Engineer: The target is a bacterial protein containing the C-terminal domain of sporulation initiation factor Spo0A: MDKQTNIALRKTLDQIGASHSLKGYTYTIRAIEKCLDDRDALRCVMKEIYAKIAEENGTTASKVERNIRNLIEVTWINGNVNAINEIFGYTVSTKKGKPTNSEFIAVITDFVSLHGQEIESDSYKWRE

The starting design is an antibody Fv: VH: QVQLVQSGAEVKKPGASVKVSCKASGYSFTSLHFHWVRQAPGQGLEWMGRIFPAIDTTKYAPRLQDRVTMTRDTSTSTVYMELSSLRSEDTAVYYCASQNKTSFYWGQGTTVTVSS VL: DVVMTQSPLSLPVTLGQPASISCKSSQSLDKLLGFTSLNWFQQRPGQSPRRLIYQASNRDPGVPDRFSGSGSGTDFTLKISRVEAEDVGVYYCLQIGQDSDLFGQGTRLEIK

Predicted complex (target, then binder):
């Protein structure tokens, strides 16, 4: 994952209110890196991603999955609802409408890849 | 730089389907977003949808979402647009366009004629 | 849901004179993330479109500096400081967003 996309990803997670204190923050970044670092169309297979992240961090795939899910839940409860709606759409609910891990990762990946230059730009209001 | 080469012109009857291909070269295929845009004779540009091949995500124009499907084949660096249940008003030049972080490139266009 | 409206739809201009094209959206394009996803495209007769401006005001590589974009919120403008014969064609604004991507109707620029 290139530097511009990494900066855009971190800014986006921060803007929706994802907490740096949760292990799911780092795991989400690694998951997105693995989705983008794939020459195979099926690279973004969640079971394989969890297994690889777990190996890198001395943990289990189940714990990786749970930590990402917890990050999403905490973000939907405590995060910036306006930023969440802007990225994920107006049907977002803090308890009923939160995405799955796969949906969260896919939407964020697409958003930062499509808008990476604009997000990183100096004209960006909330440049980190 | 990115080059986009589209499949050739097609003549179809109402009710049929058409599948247009767009082969990309000169950049990492999975780093590009691809748009499909059509232009009816004498008319403006109409956005049909986009696909991000890296994670196989698509977004379609609401007017077309029931009839359009966009797919990709990473082994051939090719994206496809299929439009079903064709009508005479679907007669247009169909463009693929690709977007990376800094640039926006267009294919040569594919003429699709729908006539009885 | 967003509607992009261009004016004028036809723009005859004397060679060497300035030209100005307006694009208005039904909803603000200024997002909480602080960027504007408004683009301008040029389509010369018989050719595929070419992007001129991205993010409302940034020129694509190779675009002459007589082209400039400005605006924010709902109102955007493309200006050509001195129209040349090669500028004949149709100009489109495009909004790229999360809900959908939408073109304006186009503005046909002609030399009178």
């Amino acid at each position: 994952m290139d530097k511009q996309t990494n900066i855009a990803l971190r800014k986006t997670l921060d803007q929706i209110g994802a907490s740096h204190s949760l292990k799911g923050y780092t795991y989400t970044i690694r998951a997105i890196e693995k989705c983008l670092d794939d020459r195979d169309a099926l690279r973004c297979v969640m079971k394989e991603i969890y297994a690889k992240i777990a190996e890198e961090n001395g943990t289990t795939a189940s714990k990786v999955e749970r930590n990402i899910r917890n990050l999403i839940e905490v973000t939907w409860i405590n995060g910036n609802v306006n930023a969440i709606n802007e990225i994920f759409g107006y049907t977002v609910s803090t308890k009923k409408g939160k995405p799955t891990n796969s949906e969260f990762i896919a939407v964020i990946t697409d958003f930062v890849s499509l808008h990476g230059q604009e997000i990183e730009s100096d004209s960006y209001k909330w440049r980190e | 730089q990115v080059q986009l080469v589209q499949s050739g012109a097609e003549v179809k009857k109402p009710g049929a389907s058409v599948k247009v291909s767009c082969k990309a070269s000169g950049y990492s295929f999975t780093s590009l977003h691809f748009h499909w845009v059509r232009q009816a004779p004498g008319q403006g540009l109409e956005w049909m949808g986009r696909i991000f091949p890296a994670i196989d995500t698509t977004k379609y124009a609401p007017r077309l979402q029931d009839r359009v499907t966009m797919t990709r084949d990473t082994s051939t660096s090719t994206v496809y647009m299929e439009l079903s249940s064709l009508r005479s008003e679907d007669t247009a030049v169909y463009y693929c366009a690709s977007q990376n972080k800094t640039s926006f490139y267009w294919g040569q266009g594919t003429t699709v004629t729908v006539s009885s | 849901d967003v509607v992009m409206t261009q004016s004028p739809l036809s723009l005859p201009v004397t060679l060497g004179q300035p030209a100005s094209i307006s694009c208005k959206s039904s909803q603000s394009l200024d997002k909480l993330l602080g960027f504007t996803s408004l683009n301008w495209f040029q389509q010369r007769p018989g050719q595929s479109p070419r992007r001129l401006i991205y993010q409302a005001s940034n020129r694509d590589p190779g675009v002459p500096d007589r082209f400039s974009g400005s605006g924010s919120g709902t109102d955007f403008t493309l200006k050509i400081s001195r129209v040349e014969a090669e500028d004949v064609g149709v100009y489109y604004c495009l909004q790229i967003g999360q809900d959908s991507d939408l073109f304006g109707q186009g503005t046909r620029l002609e030399i009178k």

How does it sit?

Analyst: The structures and outcomes here are all model predictions, untested by experiment. Numbering is sequential along each chain; binder residues carry VH or VL, and the rest are the target's.

The site is mostly helical. VH His33, Arg50, Phe52, Ile55 and Thr57 gather along target Ala106 to Leu114, while VH Lys101 reaches the target's N-terminus. VL Leu33, Gln55, Ile96 and Gln98 cover a patch including target Glu86, Phe111, Leu114 and Glu118.

Engineer: Take VH Ile55Thr, VH Asn100Thr and VL Leu32Phe. Only the isoleucine has steady contacts, with target Cys35, Cys44, Ala106, Thr109 and Asp110. Is this a gain-of-affinity combination?

Analyst: No, predicted affinity falls. VH Thr55 keeps only Ala106 and Thr109, VH Thr100 finds no partner, and VL Phe32 meets Arg127. Losing the cysteine contacts may hurt, but no mutation is isolated.

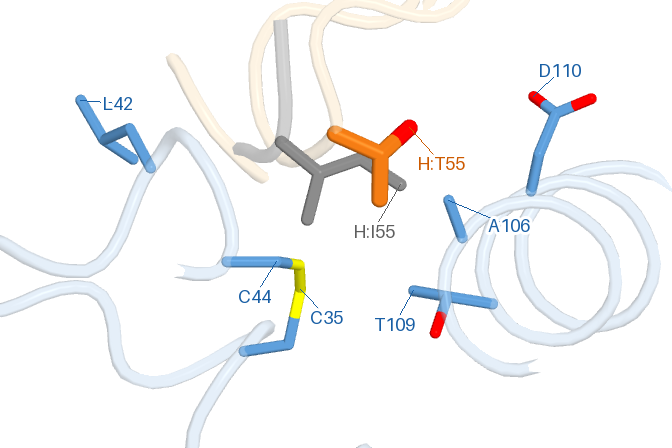
VH Ile55Thr, with the old side chain gray, the new one orange, and target residues including Cys35, Cys44 and Thr109 blue. Only one of the repeated predictions is pictured each time, with dashes for its possible hydrogen bonds; the discussion ignores those that don't recur across predictions.

Engineer: Verdict on VH Ile55Asn, at that same patch, with VL Lys31Arg and VL Leu32Thr, where the old residues lack steady contacts?

Analyst: Strongly detrimental in the prediction, with no reliable binding pose. A polar amide may suit that largely nonpolar patch poorly, though the VL mutations could contribute.

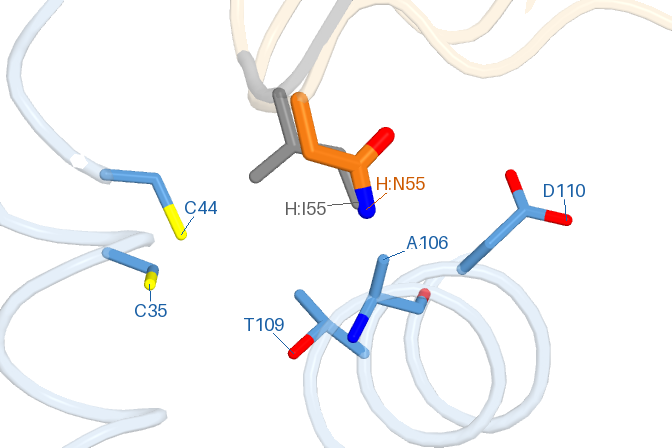
VH Ile55Asn, overlaid on the earlier pose, near target Cys35, Cys44 and Ala106.

Engineer: Is VH Ile55Tyr alone, facing those cysteines, predicted to be the better binder?

Analyst: No, predicted far worse, and its placement is uncertain. The ring is probably too bulky for the space.

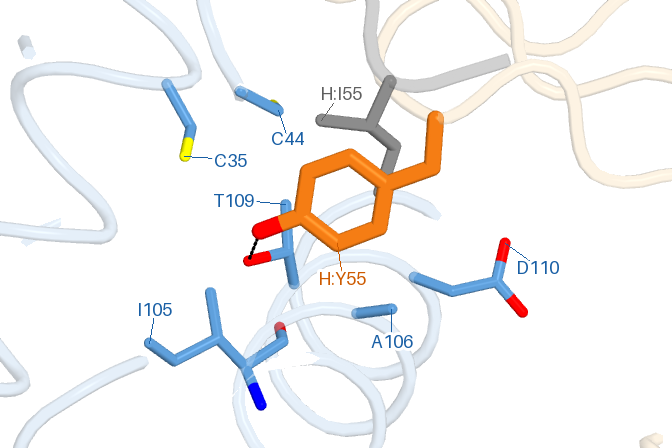
VH Ile55Tyr near target Cys35, Cys44 and Ile105.

Engineer: VH Lys101 forms a salt bridge with target Asp2 and a hydrogen bond to Thr5. With VH Lys101Leu, does the binder become less sticky?

Analyst: Yes, it is expected to be much less sticky, and no convincing pose emerges. Leucine can make neither polar interaction, which likely explains the loss.

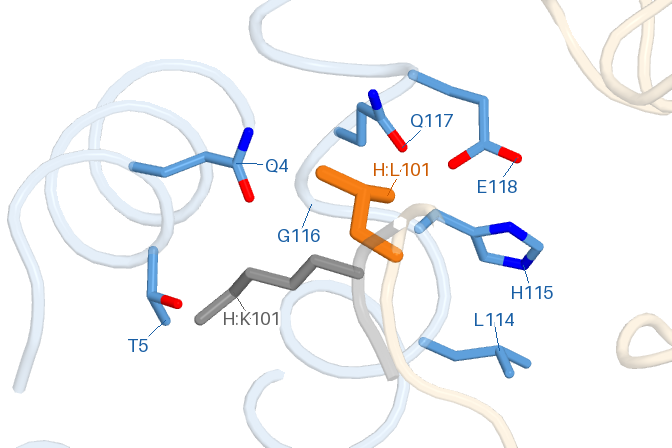
VH Lys101Leu, overlaid on the earlier pose, near target Gln4, Thr5 and Gln117.

Engineer: Back at the cysteine patch, what's the binding outcome of VH Ile55Ser?

Analyst: A large predicted reduction, without a dependable pose. Serine is probably too small and polar to replace isoleucine's packing.

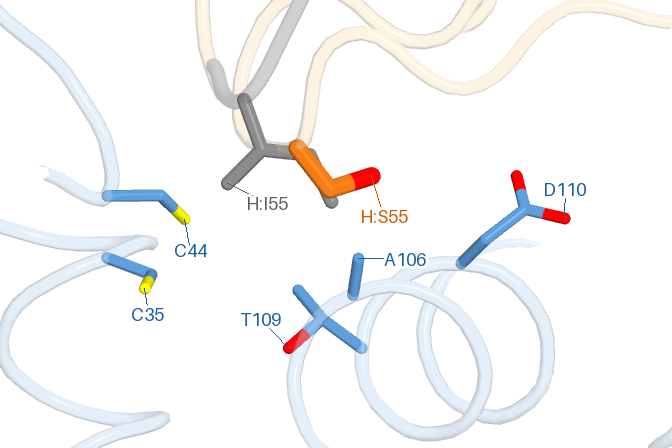
VH Ile55Ser near target Cys35, Cys44 and Thr109.

Engineer: Consider VH His33Asn, VL Gly34Ile and VL Phe35Leu. The histidine hydrogen-bonds to target Asp110 and rests against Ser113 and Leu114, the glycine grazes Tyr124 and Lys125, and the phenylalanine has no steady partner. Should these go into the affinity-maturation round?

Analyst: No; they seem to undermine modelled binding badly, leaving the pose unresolved. Lost histidine contacts or a loop strained by replacing glycine could each be responsible.

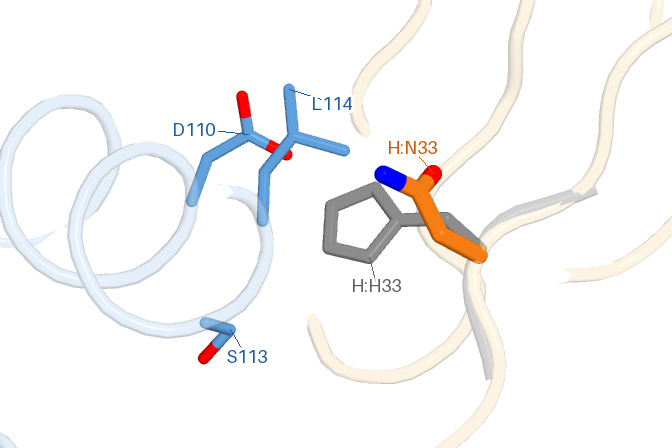
VH His33Asn, overlaid on the earlier pose, near target Asp110, Ser113 and Leu114.

Engineer: VL Ser37 only brushes target His115. Is VL Ser37Arg a gain-of-affinity substitution?

Analyst: No, computed affinity drops sharply, and the Fv has no clear placement. There may be too little room for a long, charged side chain.

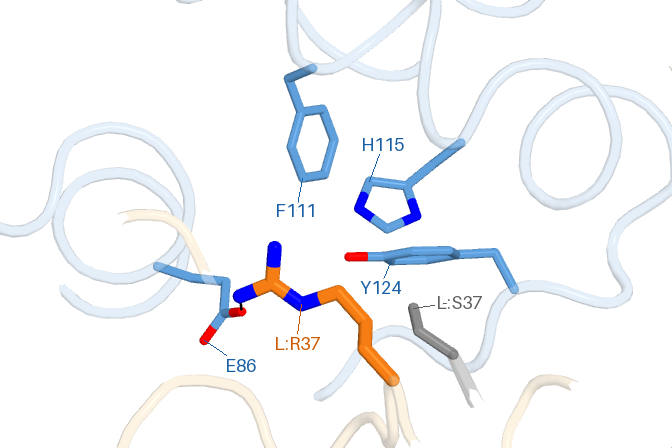
VL Ser37Arg near target Phe111, His115 and Tyr124.

Engineer: VH Phe52 lies against target Leu36, Asp110 and Ser113. Verdict on VH Phe52Leu?

Analyst: Predicted to be very detrimental, with no trustworthy pose. Leucine is still hydrophobic, so the ring's broad, flat face probably matters.

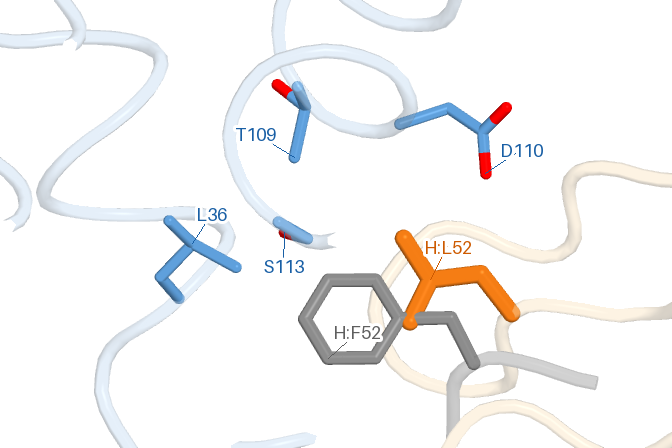
VH Phe52Leu near target Leu36, Asp110 and Ser113.

Engineer: Now VH Ile55Leu at the cysteine patch, with VL Leu32Phe and VL Leu33Phe. VL Leu32 has no steady partner, while VL Leu33 touches target Glu86 and Tyr124. Is this mutant predicted to be the better binder?

Analyst: No, predicted worse. Both phenylalanines reach Trp126 and make backbone hydrogen bonds to Glu86, and VH Leu55 keeps the cysteines. However, Asp110 loses its contact with VH position 55 and its hydrogen bond from VH Thr57. Added contacts need not help, and the cause can't be assigned to one mutation.

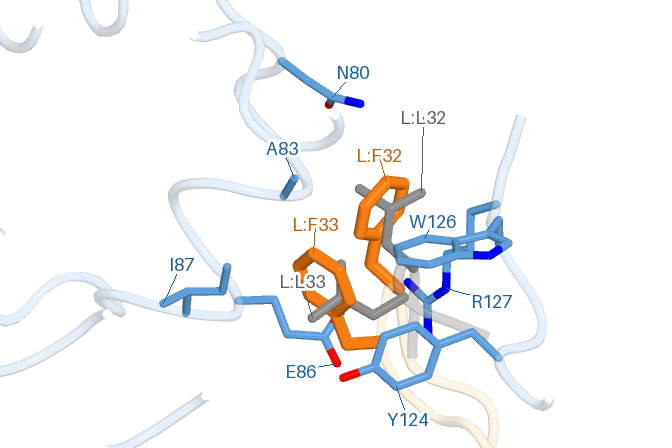
VL Leu33Phe and VL Leu32Phe near target Glu86, Tyr124 and Trp126.

Engineer: With VL Leu32Gly alone, removing a side chain without steady contacts, does the binder become less sticky?

Analyst: Yes, far less sticky by prediction, with no settled pose. The contacts don't explain it; glycine may loosen the loop. The starting design is still the running best.

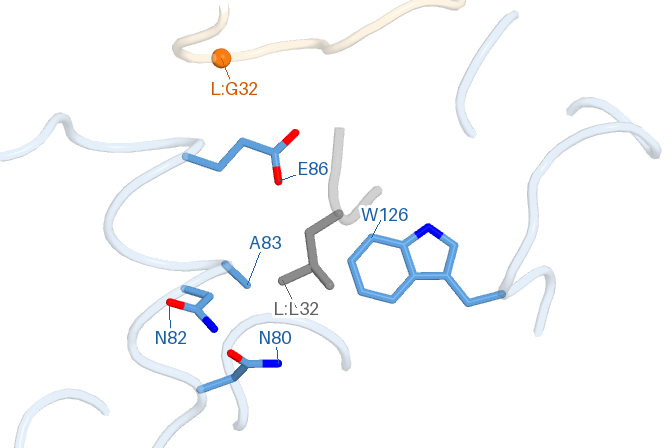
VL Leu32Gly, overlaid on the earlier pose, near target Asn82, Glu86 and Trp126.

Engineer: VL Asp101 also lacks steady contacts. What's the binding outcome of VL Asp101Ser?

Analyst: A predicted improvement, making it the running best. The serine has no partner either. Elsewhere, VH His33 gains a hydrogen bond to Ser113, VL Leu32 meets Glu86, VL Gln98 stops packing against Ile87, and VH Thr57 trades its Asp110 hydrogen bond for packing. Removing a negative charge may help against this acidic site, but the contacts give no direct explanation.

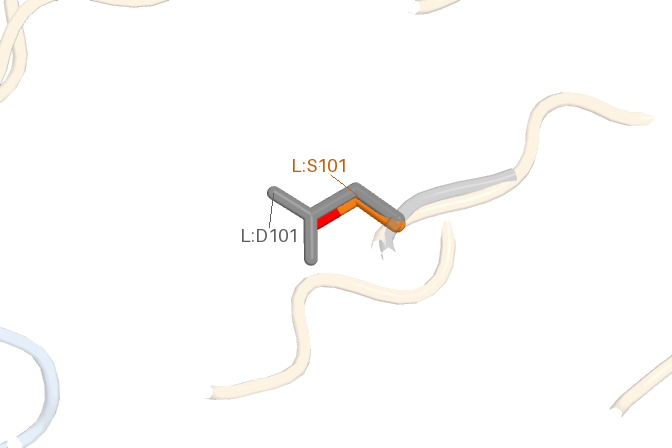
VL Asp101Ser, with no target residue close enough to draw.

Engineer: So VH Thr57 now just leans on target Asp110. Should VH Thr57Val go into the maturation round?

Analyst: Yes; it seems to boost computed binding and joins the running best. Valine only skims Asp110, so contacts don't account for the gain. Perhaps a hydroxyl that no longer bonds to the target is better replaced by a methyl.

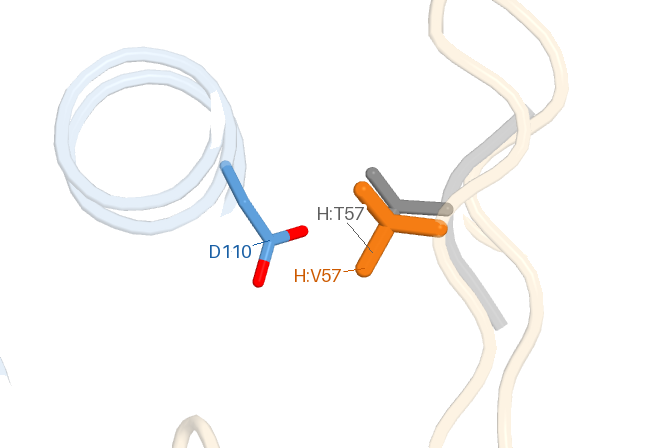
VH Thr57Val beside target Asp110.

Engineer: VH Ile55 still touches target Cys35, Cys44, Ala106, Thr109 and Asp110. Is VH Ile55Val a gain-of-affinity substitution?

Analyst: Yes, predicted affinity improves, and it is carried forward. Valine keeps Cys35, Ala106 and Thr109, while VH Val57 settles against Ala106 and Asp110; VL gains a contact with Gln117 but loses others. Trimming the side chain while keeping it branched and nonpolar may let the loop seat better.

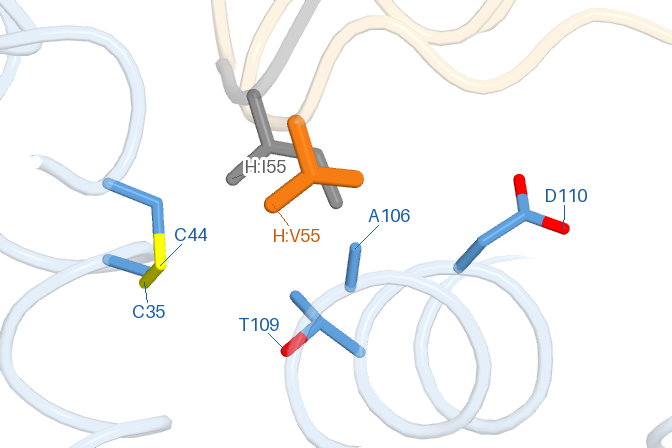
VH Ile55Val near target Cys35, Ala106 and Thr109.

Engineer: VH Ala54 lightly touches target Cys35, Arg43 and Cys44. Verdict on VH Ala54Asn?

Analyst: Detrimental, as modelled, so alanine stays. Asparagine hydrogen-bonds to the Cys35 backbone, but VL Leu33 loses Glu86 and VL Gln55 loses Gln117. The larger residue may shift the whole Fv.

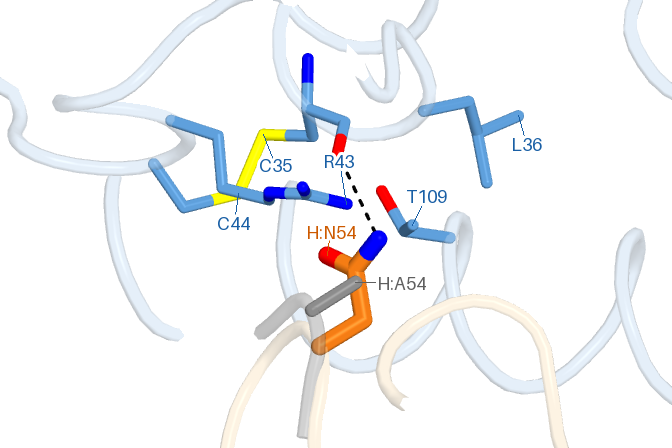
VH Ala54Asn near target Cys35, Arg43 and Cys44.

Engineer: Take VL Thr36Ile, VL Gln98Pro and VL Asp99Leu. The threonine touches target Glu118 and Tyr124, the glutamine touches Phe111 and hydrogen-bonds to the Ile87 backbone, and the aspartate has no steady partner. Is this mutant predicted to be the better binder?

Analyst: Yes, predicted better, and all three enter the running best. VL Ile36 contacts Glu118 and Ser123, VL Pro98 sits against Phe111 and His115, and VL Leu99 reaches Gly89. Nonpolar packing and less negative charge may outweigh the lost hydrogen bond, though the credit can't be divided.

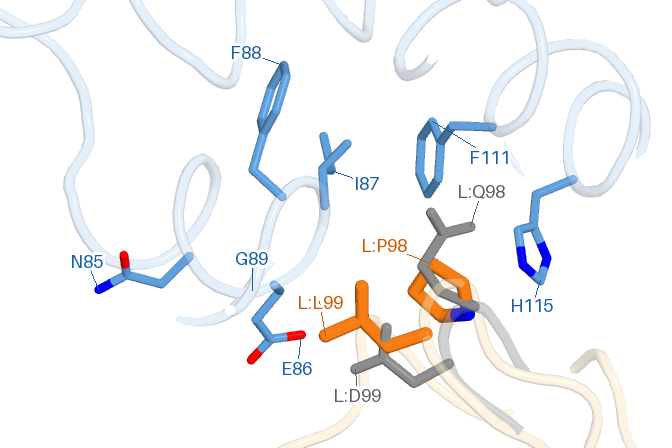
VL Gln98Pro and VL Asp99Leu near target Gly89, Phe111 and His115.

Engineer: Here VH Lys101 still bonds to target Asp2 and Thr5, and also touches Gln117. With VH Lys101Leu in this background, does the binder become less sticky?

Analyst: Yes, it is predicted to be less sticky, so lysine stays. Leucine retains only Gln117, again suggesting that the polar interactions matter.

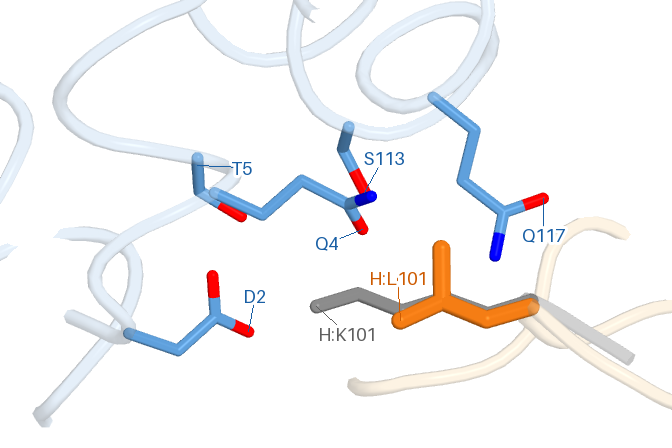
VH Lys101Leu near target Asp2, Thr5 and Gln117.

Engineer: Which design is best overall?

Analyst: The one with VH Ile55Val and Thr57Val, plus VL Thr36Ile, Gln98Pro, Asp99Leu and Asp101Ser. It is predicted to bind far better than the start, with a confidently modelled interface.

Its sequence is: VH: QVQLVQSGAEVKKPGASVKVSCKASGYSFTSLHFHWVRQAPGQGLEWMGRIFPAVDVTKYAPRLQDRVTMTRDTSTSTVYMELSSLRSEDTAVYYCASQNKTSFYWGQGTTVTVSS VL: DVVMTQSPLSLPVTLGQPASISCKSSQSLDKLLGFISLNWFQQRPGQSPRRLIYQASNRDPGVPDRFSGSGSGTDFTLKISRVEAEDVGVYYCLQIGPLSSLFGQGTRLEIK

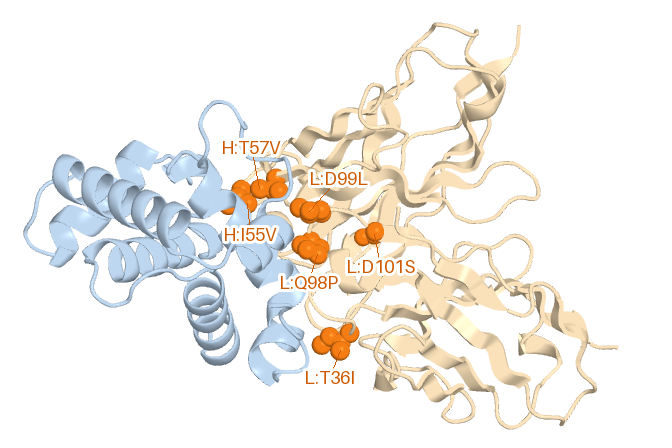
The final complex, with the target pale blue, the binder pale orange, and side chains that differ from the start as orange spheres.

Engineer: What does this target want from a binder?

Analyst: The predictions favor a close fit along target Ala106 to Leu114, with an aromatic ring at VH 52 and compact nonpolar residues at VH 54, 55 and 57. VH His33 and VH Arg50, which ends up salt-bridged to Asp110, also carry this surface, though neither is varied alone. VH 101 favors lysine, whose positive tip reaches Asp2 and Thr5.

On VL, they favor serine at 37, which in the final model hydrogen-bonds to target His115 and Glu118, serine over aspartate at 101, and nonpolar residues at 36, 98 and 99 as a set.

They argue against tyrosine or small polar residues at VH 55, asparagine at VH 54, leucine at VH 52 or 101, arginine at VL 37 and glycine at VL 32.